# A nanobody at the C-terminal tryptophan of a DUF1826 domain protein

## The site

The target chain ends in a tryptophan, a large aromatic side chain that gives a binder a broad, greasy surface to rest on. Around it lie a glutamate, which brings negative charge, and a scatter of hydrophobic residues from helices and loops. The protein is a DUF1826 domain-containing protein from Betaproteobacteria, and the binder is a nanobody, a single antibody domain that makes contact mainly through three loops, CDR1, CDR2 and CDR3. All the structures here are computed, and the binding changes reflect how a structure prediction model scored each variant's interface; nothing was measured.

Target sequence: MQPHHSSATLQPARHTVPDDAPPSLSRSDSLLDLTAIFAPQTRIAILERAPDSGISAYLDTLATRGELRLGLRCVIDAGTAPELKHWPAEAGRRALEEDIAFISGAYGELLGCARVGLRLEVLGSAMCPRFHVDHTGIRLLCTYRGDGTEWLDERYADRRWLGAAAQGQADEDSGLICSARGIHRIAPFALALLKGDAWQGNAGQGLIHRSPVVSAALAPRVVLALDAIW

Starting nanobody: QVQLVESGGGLVQAGGSLRLSCTASGYSISGYFMAWYRQAPGKERELVAAITISGLAGYADSVKGRFTISRDNTKNTVSLQMDSLKPEDTAVYYCNAVPTNPNLPGDPDFWGQGTQVTVSS

The two are predicted to dock like this:
Amino acid sequence: MQPHHSSATLQPARHTVPDDAPPSLSRSDSLLDLTAIFAPQTRIAILERAPDSGISAYLDTLATRGELRLGLRCVIDAGTAPELKHWPAEAGRRALEEDIAFISGAYGELLGCARVGLRLEVLGSAMCPRFHVDHTGIRLLCTYRGDGTEWLDERYADRRWLGAAAQGQADEDSGLICSARGIHRIAPFALALLKGDAWQGNAGQGLIHRSPVVSAALAPRVVLALDAIW
Amino acid sequence: QVQLVESGGGLVQAGGSLRLSCTASGYSISGYFMAWYRQAPGKERELVAAITISGLAGYADSVKGRFTISRDNTKNTVSLQMDSLKPEDTAVYYCNAVPTNPNLPGDPDFWGQGTQVTVSS
Repeated sequence: MQPHHSSATLQPARHTVPDDAPPSLSRSDSLLDLTAIFAPQTRIAILERAPDSGISAYLDTLATRGELRLGLRCVIDAGTAPELKHWPAEAGRRALEEDIAFISGAYGELLGCARVGLRLEVLGSAMCPRFHVDHTGIRLLCTYRGDGTEWLDERYADRRWLGAAAQGQADEDSGLICSARGIHRIAPFALALLKGDAWQGNAGQGLIHRSPVVSAALAPRVVLALDAIW
Repeated sequence: QVQLVESGGGLVQAGGSLRLSCTASGYSISGYFMAWYRQAPGKERELVAAITISGLAGYADSVKGRFTISRDNTKNTVSLQMDSLKPEDTAVYYCNAVPTNPNLPGDPDFWGQGTQVTVSS
């Protein structure tokens, strides 16, 4: 548990004591268990995976040499991957392509979509550094390099302060975060399904999340995002 | 509107089998993720089995190897074959439908009224 005590700490109502497992999270040991994302109360489903050392070494080498500069955005058939034409043709590139193909196939199977919108982002700074909700269905994220996406447990969130209601204040100051205990981070290489506001029956209930700060030691951050194409 | 009607429940001795069926009306289930949940008295409703639009099935640990979910889009049904039943399987079983494609019409909270399964020792 992170240090959390502040003078403005909101206590659990009644006699409920917070546990370690957020109720909106499903943590899975297998790919098929990611179907838990479809349960009405689940807003995020995570499959932890051991990092692939070949992919990590490739990305670290490219980052050290200043050769990791451009991501890509495209539409692919589920179960395939784009060619990484502009990325150095070295050991590890094929492993990354194969992992992307595996992930896109699993995503297409889970959602029942034949086509997938793919973004492989190479980021020197946080893309969306403030807590927000996307107007999306179910999005897949996987961080290959750097810190994973942060998300906010609903038990410690006050949605009245989302977006414009925060009046430009930082997340930590706006009233949105009732306790820092509610802030969680997705592990690198984990497959995360995030349920957005456009998911049927989920208006106003999309997962609150933000991009992490990108440290100089871990820059650039490399993250895969997939969305279903219909 | 989508309506889901479960059938096939009943009383069975331990070790026996039942086949539950859920028939949808209003829309084709071909665009729907389908699941079976169950609720025993005094317990929360729990996921038992689920099947993707393409037919990939998943199961709760407590039922793996004993239960089989299947779908037949031409009959607009989803089924749960339950073998080697145990008294712990006693519950009301509910069919659930979730559209994954946002362009499909429907209410994502579609539930049947439930069918009772009672397994006697």

Residues are numbered sequentially along each chain, so the nanobody numbers follow no antibody scheme. The final tryptophan is Trp230 and the glutamate is Glu109. In the starting model, CDR3 covered Trp230 with Asn101 and Pro102, while CDR2 sat over Glu109 and Leu32. CDR1 contributed Phe33, which rested on target Thr35 and Phe38. Each round below tested one mutation on the template, meaning the best design so far.

## CDR2 at Glu109 and CDR3 at Trp230

The first round tested L56Y in CDR2. Leu56 of the binder packed against target Leu32 and Glu109. The mutation was predicted to be highly damaging, and the template stayed as it was. The model no longer settled on a binding pose, so there were no new contacts to read. Possibly the site suits leucine's particular shape, which tyrosine's larger aromatic ring does not reproduce.

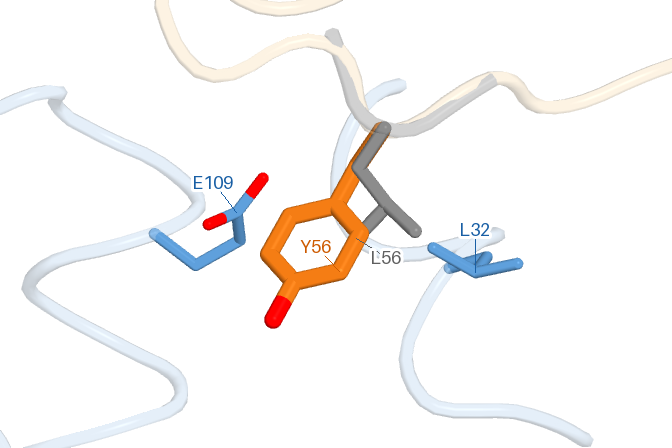
L56Y laid onto the earlier design's pose, with the old side chain in gray, the new one in orange and target Leu32 and Glu109 in blue. Here and below, any dashes link polar atoms that lie close in one sampled model; some don't hold up in repeat predictions, and the text doesn't count them.

The second round moved to CDR3 with P102I. Pro102 lay against the target's Trp230. The isoleucine variant was a far poorer predicted binder, so the proline was kept. Again the model gave no pose it was sure of. Isoleucine is also hydrophobic, so greasiness alone was evidently not enough; the loss of proline's rigid ring is a likely reason.

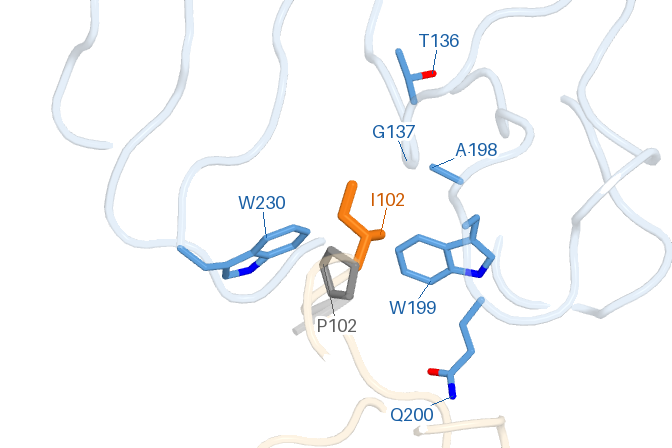
P102I in close-up, with target Trp199, Gln200 and Trp230 among the residues drawn.

The third round tested I53S, back in CDR2. Ile53 packed against target Gly112. This mutation was predicted to be tolerated, with no real change in either direction, and the template was left alone. Ser53 made only slight contact with Gly112, and the hydrogen bond from the neighboring Thr52 to Glu109 disappeared from the model. Glycine has no side chain to offer, so the isoleucine may have had little to hold on to.

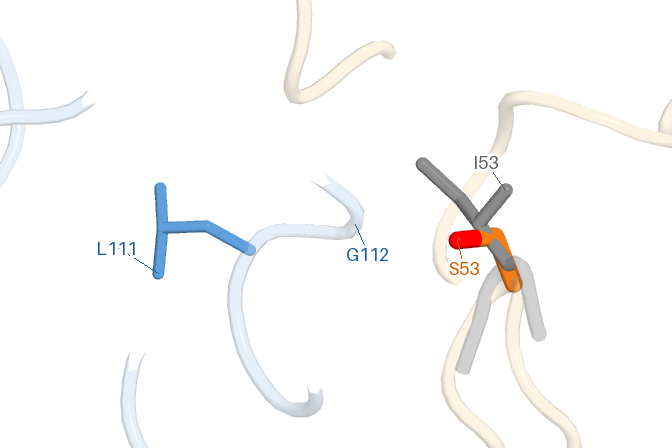
I53S in close-up, with target Leu111 and Gly112.

## CDR3 from Phe38 to Trp230

The fourth round tested T100S. Thr100 was among the busiest residues of the interface: it packed on target Phe38, Leu111 and Trp199, and its side chain hydrogen-bonded to the backbone of Leu111. Serine underperformed the template in silico by a wide margin and was not carried forward. No reliable pose came back. Serine keeps the hydroxyl but lacks threonine's methyl group, so the likely loss was hydrophobic packing among those three side chains.

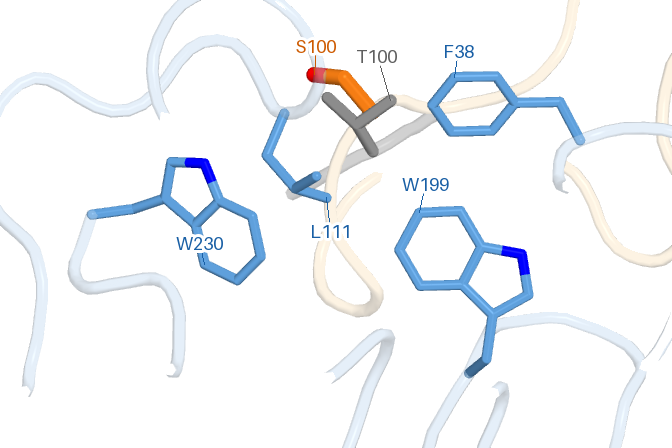
T100S in close-up, with target Phe38, Leu111, Trp199 and Trp230.

The fifth round tested N101L at the next position. Asn101 packed on Trp230. The leucine variant was predicted to bind much worse, and Asn101 remained. With the pose uncertain, the contacts could not say why. Leucine is close to asparagine in size but not polar, so added greasiness beside a tryptophan was at least no substitute for what asparagine provided.

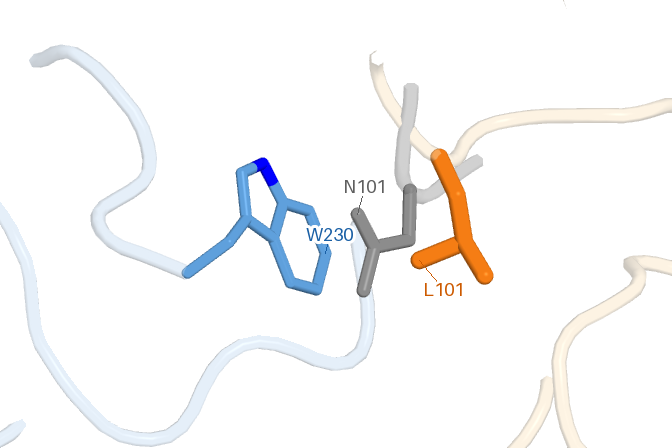
N101L laid onto the earlier design's pose, with target Trp230.

## Glu109 and Trp230 revisited

The sixth round tested T52D in CDR2. Thr52 hydrogen-bonded to target Glu109. Aspartate was predicted to be severely damaging, and the threonine stayed. The model lost its confident pose. Here the chemistry offers a simple inference: aspartate brings a negative charge next to a glutamate that is already negative, and the two should repel.

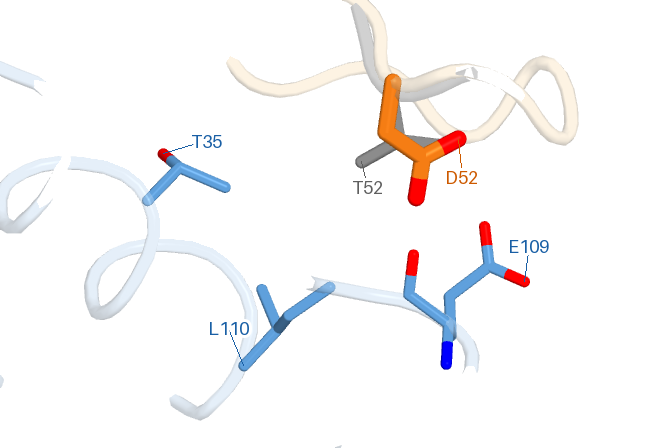
T52D laid onto the earlier design's pose, with target Thr35, Glu109 and Leu110.

The seventh round returned to Pro102, still packed on Trp230, with P102Q. Glutamine was a far poorer predicted binder, and the template did not change. As with isoleucine, no dependable pose emerged. One replacement was greasy and the other polar, yet both gave up the proline ring, which supports the idea that its rigidity matters here.

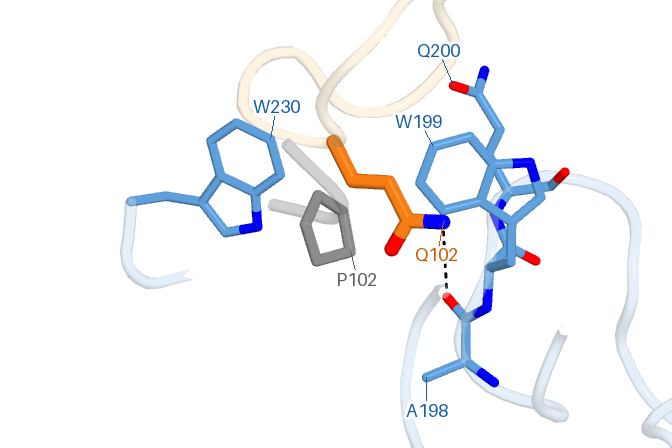
P102Q in close-up, with target Ala198, Trp199, Gln200 and Trp230.

## Phe33 on the helix, and Asn101 again

The eighth round tested F33Y in CDR1. Phe33 packed on target Thr35 and Phe38. Tyrosine was predicted to bind worse, a plain loss but not a collapse, so phenylalanine was retained. Tyr33 kept both packing contacts and its side chain added a hydrogen bond to the backbone of Thr35, while the backbone of binder Gly106 gained one to Gln200. The pose shifted, however, and CDR2 lost both the Thr52 hydrogen bond and the Leu56 packing at Glu109. The added hydroxyl probably cost more through that shift than it gained locally.

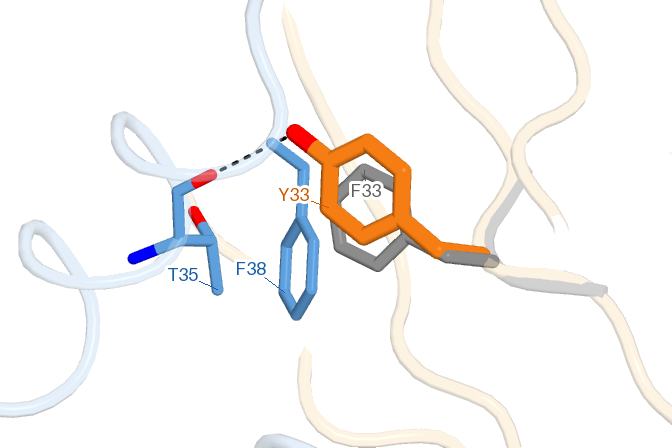
F33Y in close-up, with target Thr35 and Phe38.

The ninth round tested N101Q, again at the asparagine that packed on Trp230. Despite its similarity, glutamine was predicted to be highly damaging, and Asn101 was kept. The model could not place the variant with confidence. Glutamine has the same amide on a longer side chain, so the amide alone was not sufficient. Taken with the leucine result, this suggests that size and polarity both count at this position.

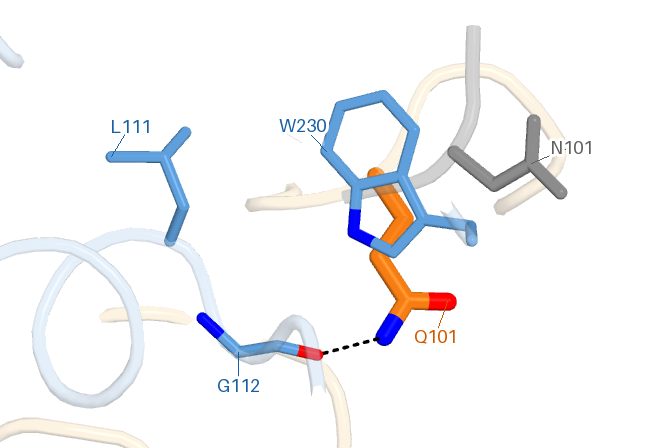
N101Q in close-up, with target Leu111, Gly112 and Trp230.

## CDR2 along Leu32 and Glu109

The tenth round tested G58A. Gly58 had no steady contact with the target. Alanine outperformed the template in silico, and G58A was carried forward. Ala58 now packed on target Leu32. A single methyl group is a small addition, but it is hydrophobic and it met a hydrophobic partner, which probably explains the gain.

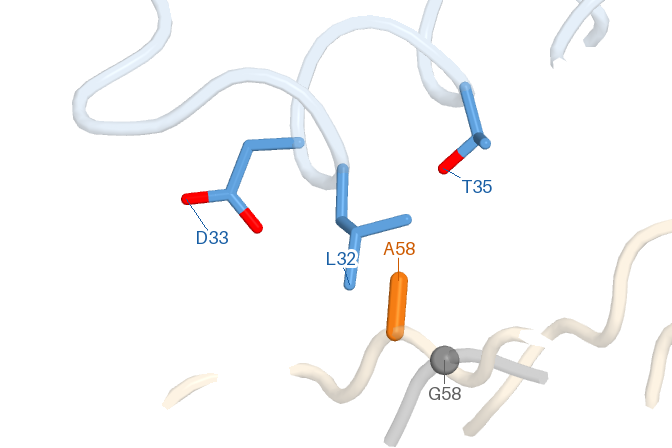
G58A in close-up, with target Leu32, Asp33 and Thr35.

The eleventh round, on the template with Ala58, tested L56P. Leu56 still packed on Leu32 and Glu109. Proline was predicted to be severely damaging and was dropped. No trustworthy pose was returned. Proline is more compact than leucine and restricts the backbone, so it probably could not fill the same role.

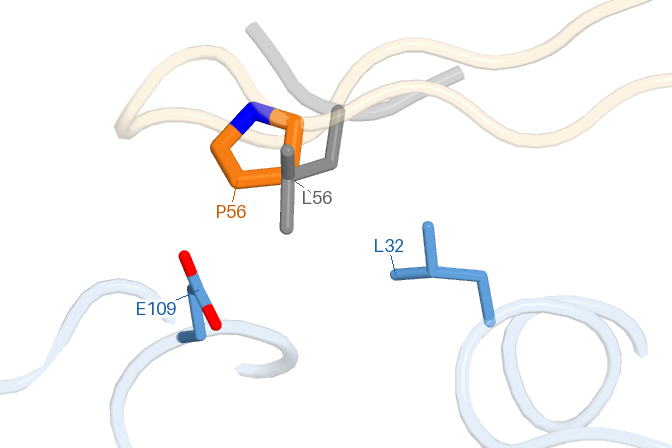
L56P in close-up, with target Leu32 and Glu109.

The twelfth round tested L56I at the same position, against the same two contacts. Even this close relative was a far poorer predicted binder, and Leu56 remained. Ile56 still packed on both Leu32 and Glu109, but the pose shifted. The listed contacts do not account for so large a drop; a sensitivity to side-chain shape is the most that can be inferred.

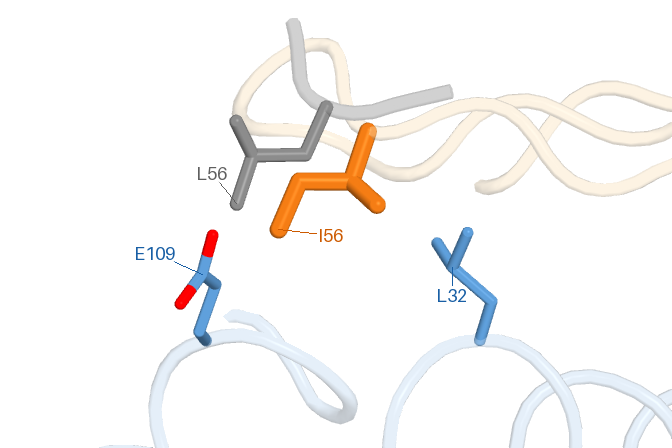
L56I in close-up, with target Leu32 and Glu109.

The thirteenth round tested S54R. Ser54 hydrogen-bonded to Glu109. Arginine was predicted to be advantageous, and S54R joined G58A in the template. Arg54 packed on Glu109, formed a salt bridge with it, and hydrogen-bonded through its side chain to the backbone of Cys113. Opposite charges attract, so a positive side chain facing this glutamate is a sensible explanation.

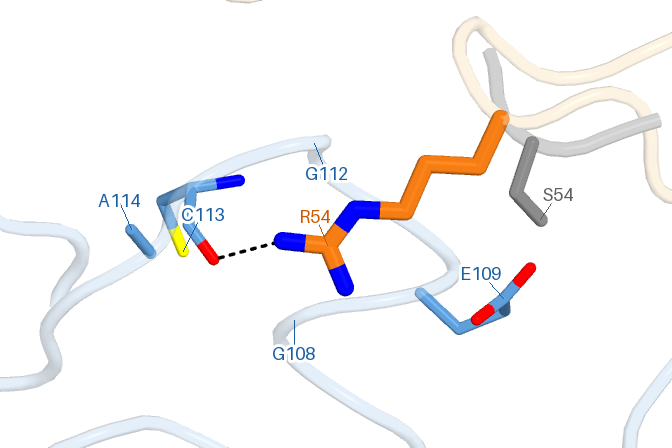
S54R in close-up, with target Gly108, Glu109, Gly112, Cys113 and Ala114.

## Gln200, Trp199 and the edges of the site

The fourteenth round tested P99R in CDR3. Pro99 packed on target Gln200. Arginine was a better predicted binder, and P99R was carried forward as well. The backbone of residue 99 now hydrogen-bonded to Gln200. Proline has no backbone N–H to donate, and arginine does, which may have helped, though the model showed no steady contact for the arginine side chain itself. Elsewhere, binder Asp61 came close to target Asp29, a pairing of like charges that should not help.

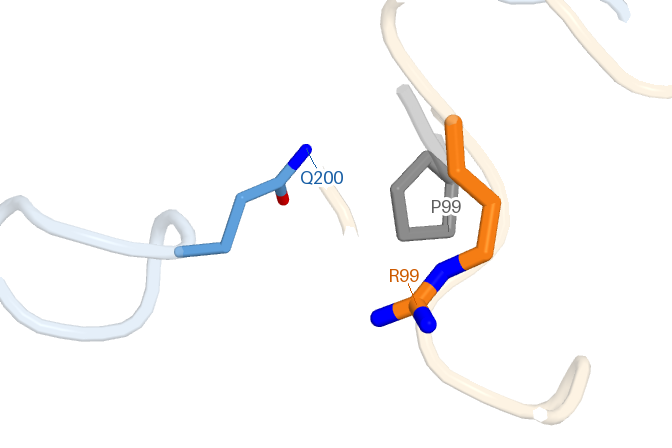
P99R in close-up, with target Gln200.

The fifteenth round tested G31D in CDR1. Gly31 had no steady target contact. Aspartate was predicted to be neutral, and the template stayed put. Asp31 touched nothing either, which fits the flat result. The close approach of Asp61 to Asp29 vanished, without any visible benefit.

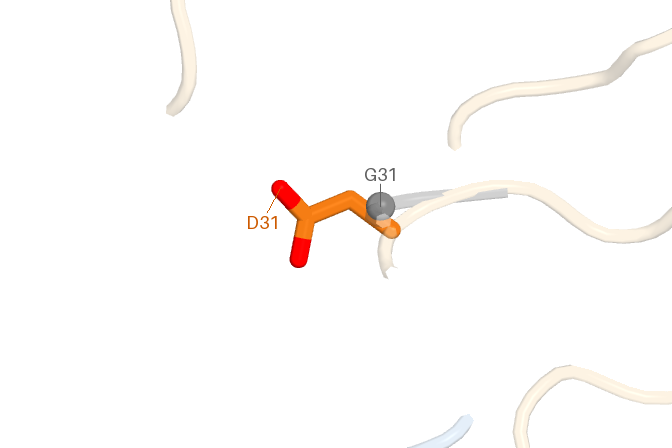
G31D in close-up, with no target residue near enough to be drawn.

The sixteenth round tested V98K. In the current template, Val98 packed on target Phe38 and Trp199. Lysine underperformed heavily in silico, and valine was kept. Lys98 still packed on Phe38 but lost Trp199. A charged side chain is probably a poor replacement for a compact hydrophobic one between two aromatic residues.

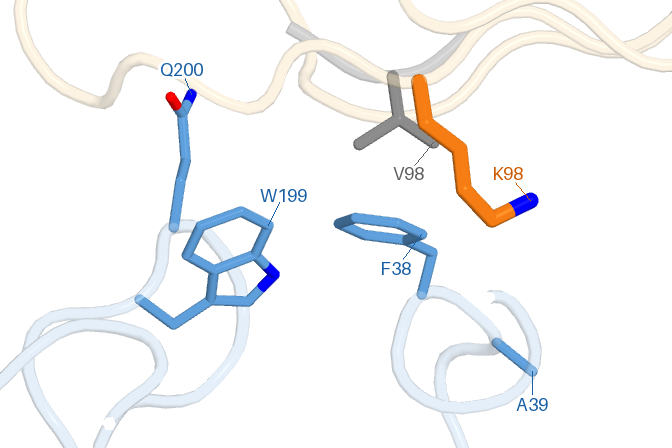
V98K in close-up, with target Phe38, Ala39, Trp199 and Gln200.

The seventeenth round tested D109N, late in CDR3. Asp109 of the binder had no steady contact. Asparagine was predicted to be tolerated, leaving the score essentially level, and it was not adopted. Asn109 only grazed target Pro40, so removing the charge seems to have mattered little there.

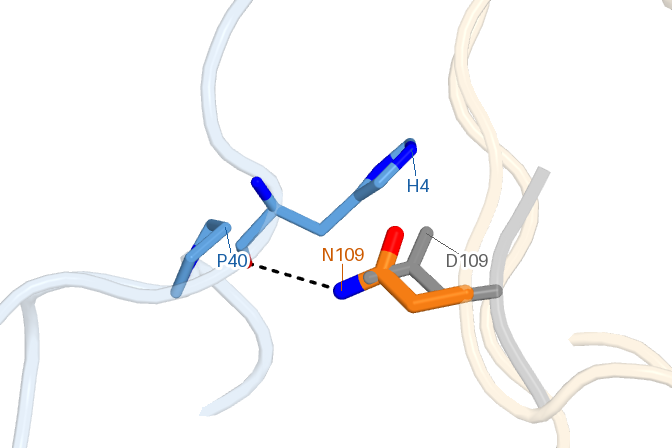
D109N in close-up, with target His4 and Pro40.

## The resulting design

The best design was the template from the fourteenth round, which carried G58A, S54R and P99R. It was a far better predicted binder than the starting nanobody, with a confidently modelled interface. Whether it binds in reality is unknown.

Final nanobody: QVQLVESGGGLVQAGGSLRLSCTASGYSISGYFMAWYRQAPGKERELVAAITIRGLAAYADSVKGRFTISRDNTKNTVSLQMDSLKPEDTAVYYCNAVRTNPNLPGDPDFWGQGTQVTVSS

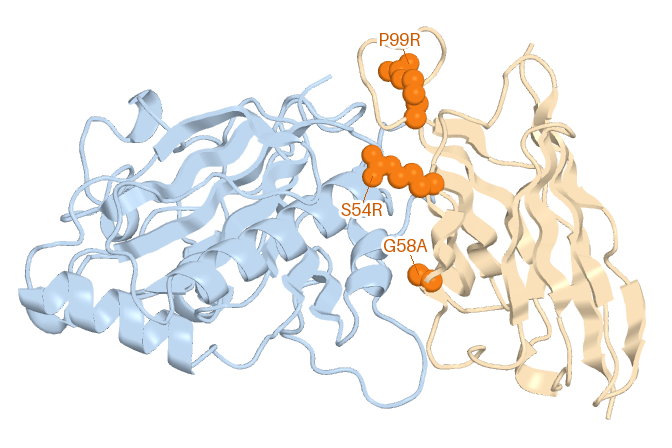
The whole final complex, with the target in pale blue, the binder in pale orange and the side chains that differ from the start as orange spheres.

## What this target wants from a binder

At Glu109, the predictions favor positive charge or neutral polarity and disfavor added negative charge. Arg54 gave a gain, whereas aspartate at position 52 was heavily penalized. The final model kept Arg54 packed on Glu109 and bonded to the Cys113 backbone, but did not list the salt bridge, so that one contact should not be leaned on too hard.

Beside it, the predictions favor leucine at position 56, since tyrosine, proline and isoleucine all fared far worse, and a small hydrophobic residue at 58 to meet Leu32.

At Trp230, they favor keeping Asn101 and Pro102 exactly; two quite different replacements failed at each. Around Phe38, Leu111 and Trp199, they favor compact hydrophobic contact: valine at 98, threonine with its methyl group at 100, and phenylalanine without an added hydroxyl at 33. At Gln200, arginine at 99 was preferred to proline, for reasons the contacts only partly show.

Positions 31, 53 and 109 tolerated the one change tried at each, so they look like freer places for further variation. The main things to avoid are negative charge facing Glu109, a charged side chain between Phe38 and Trp199, and seemingly conservative swaps at 56, 100 and 101.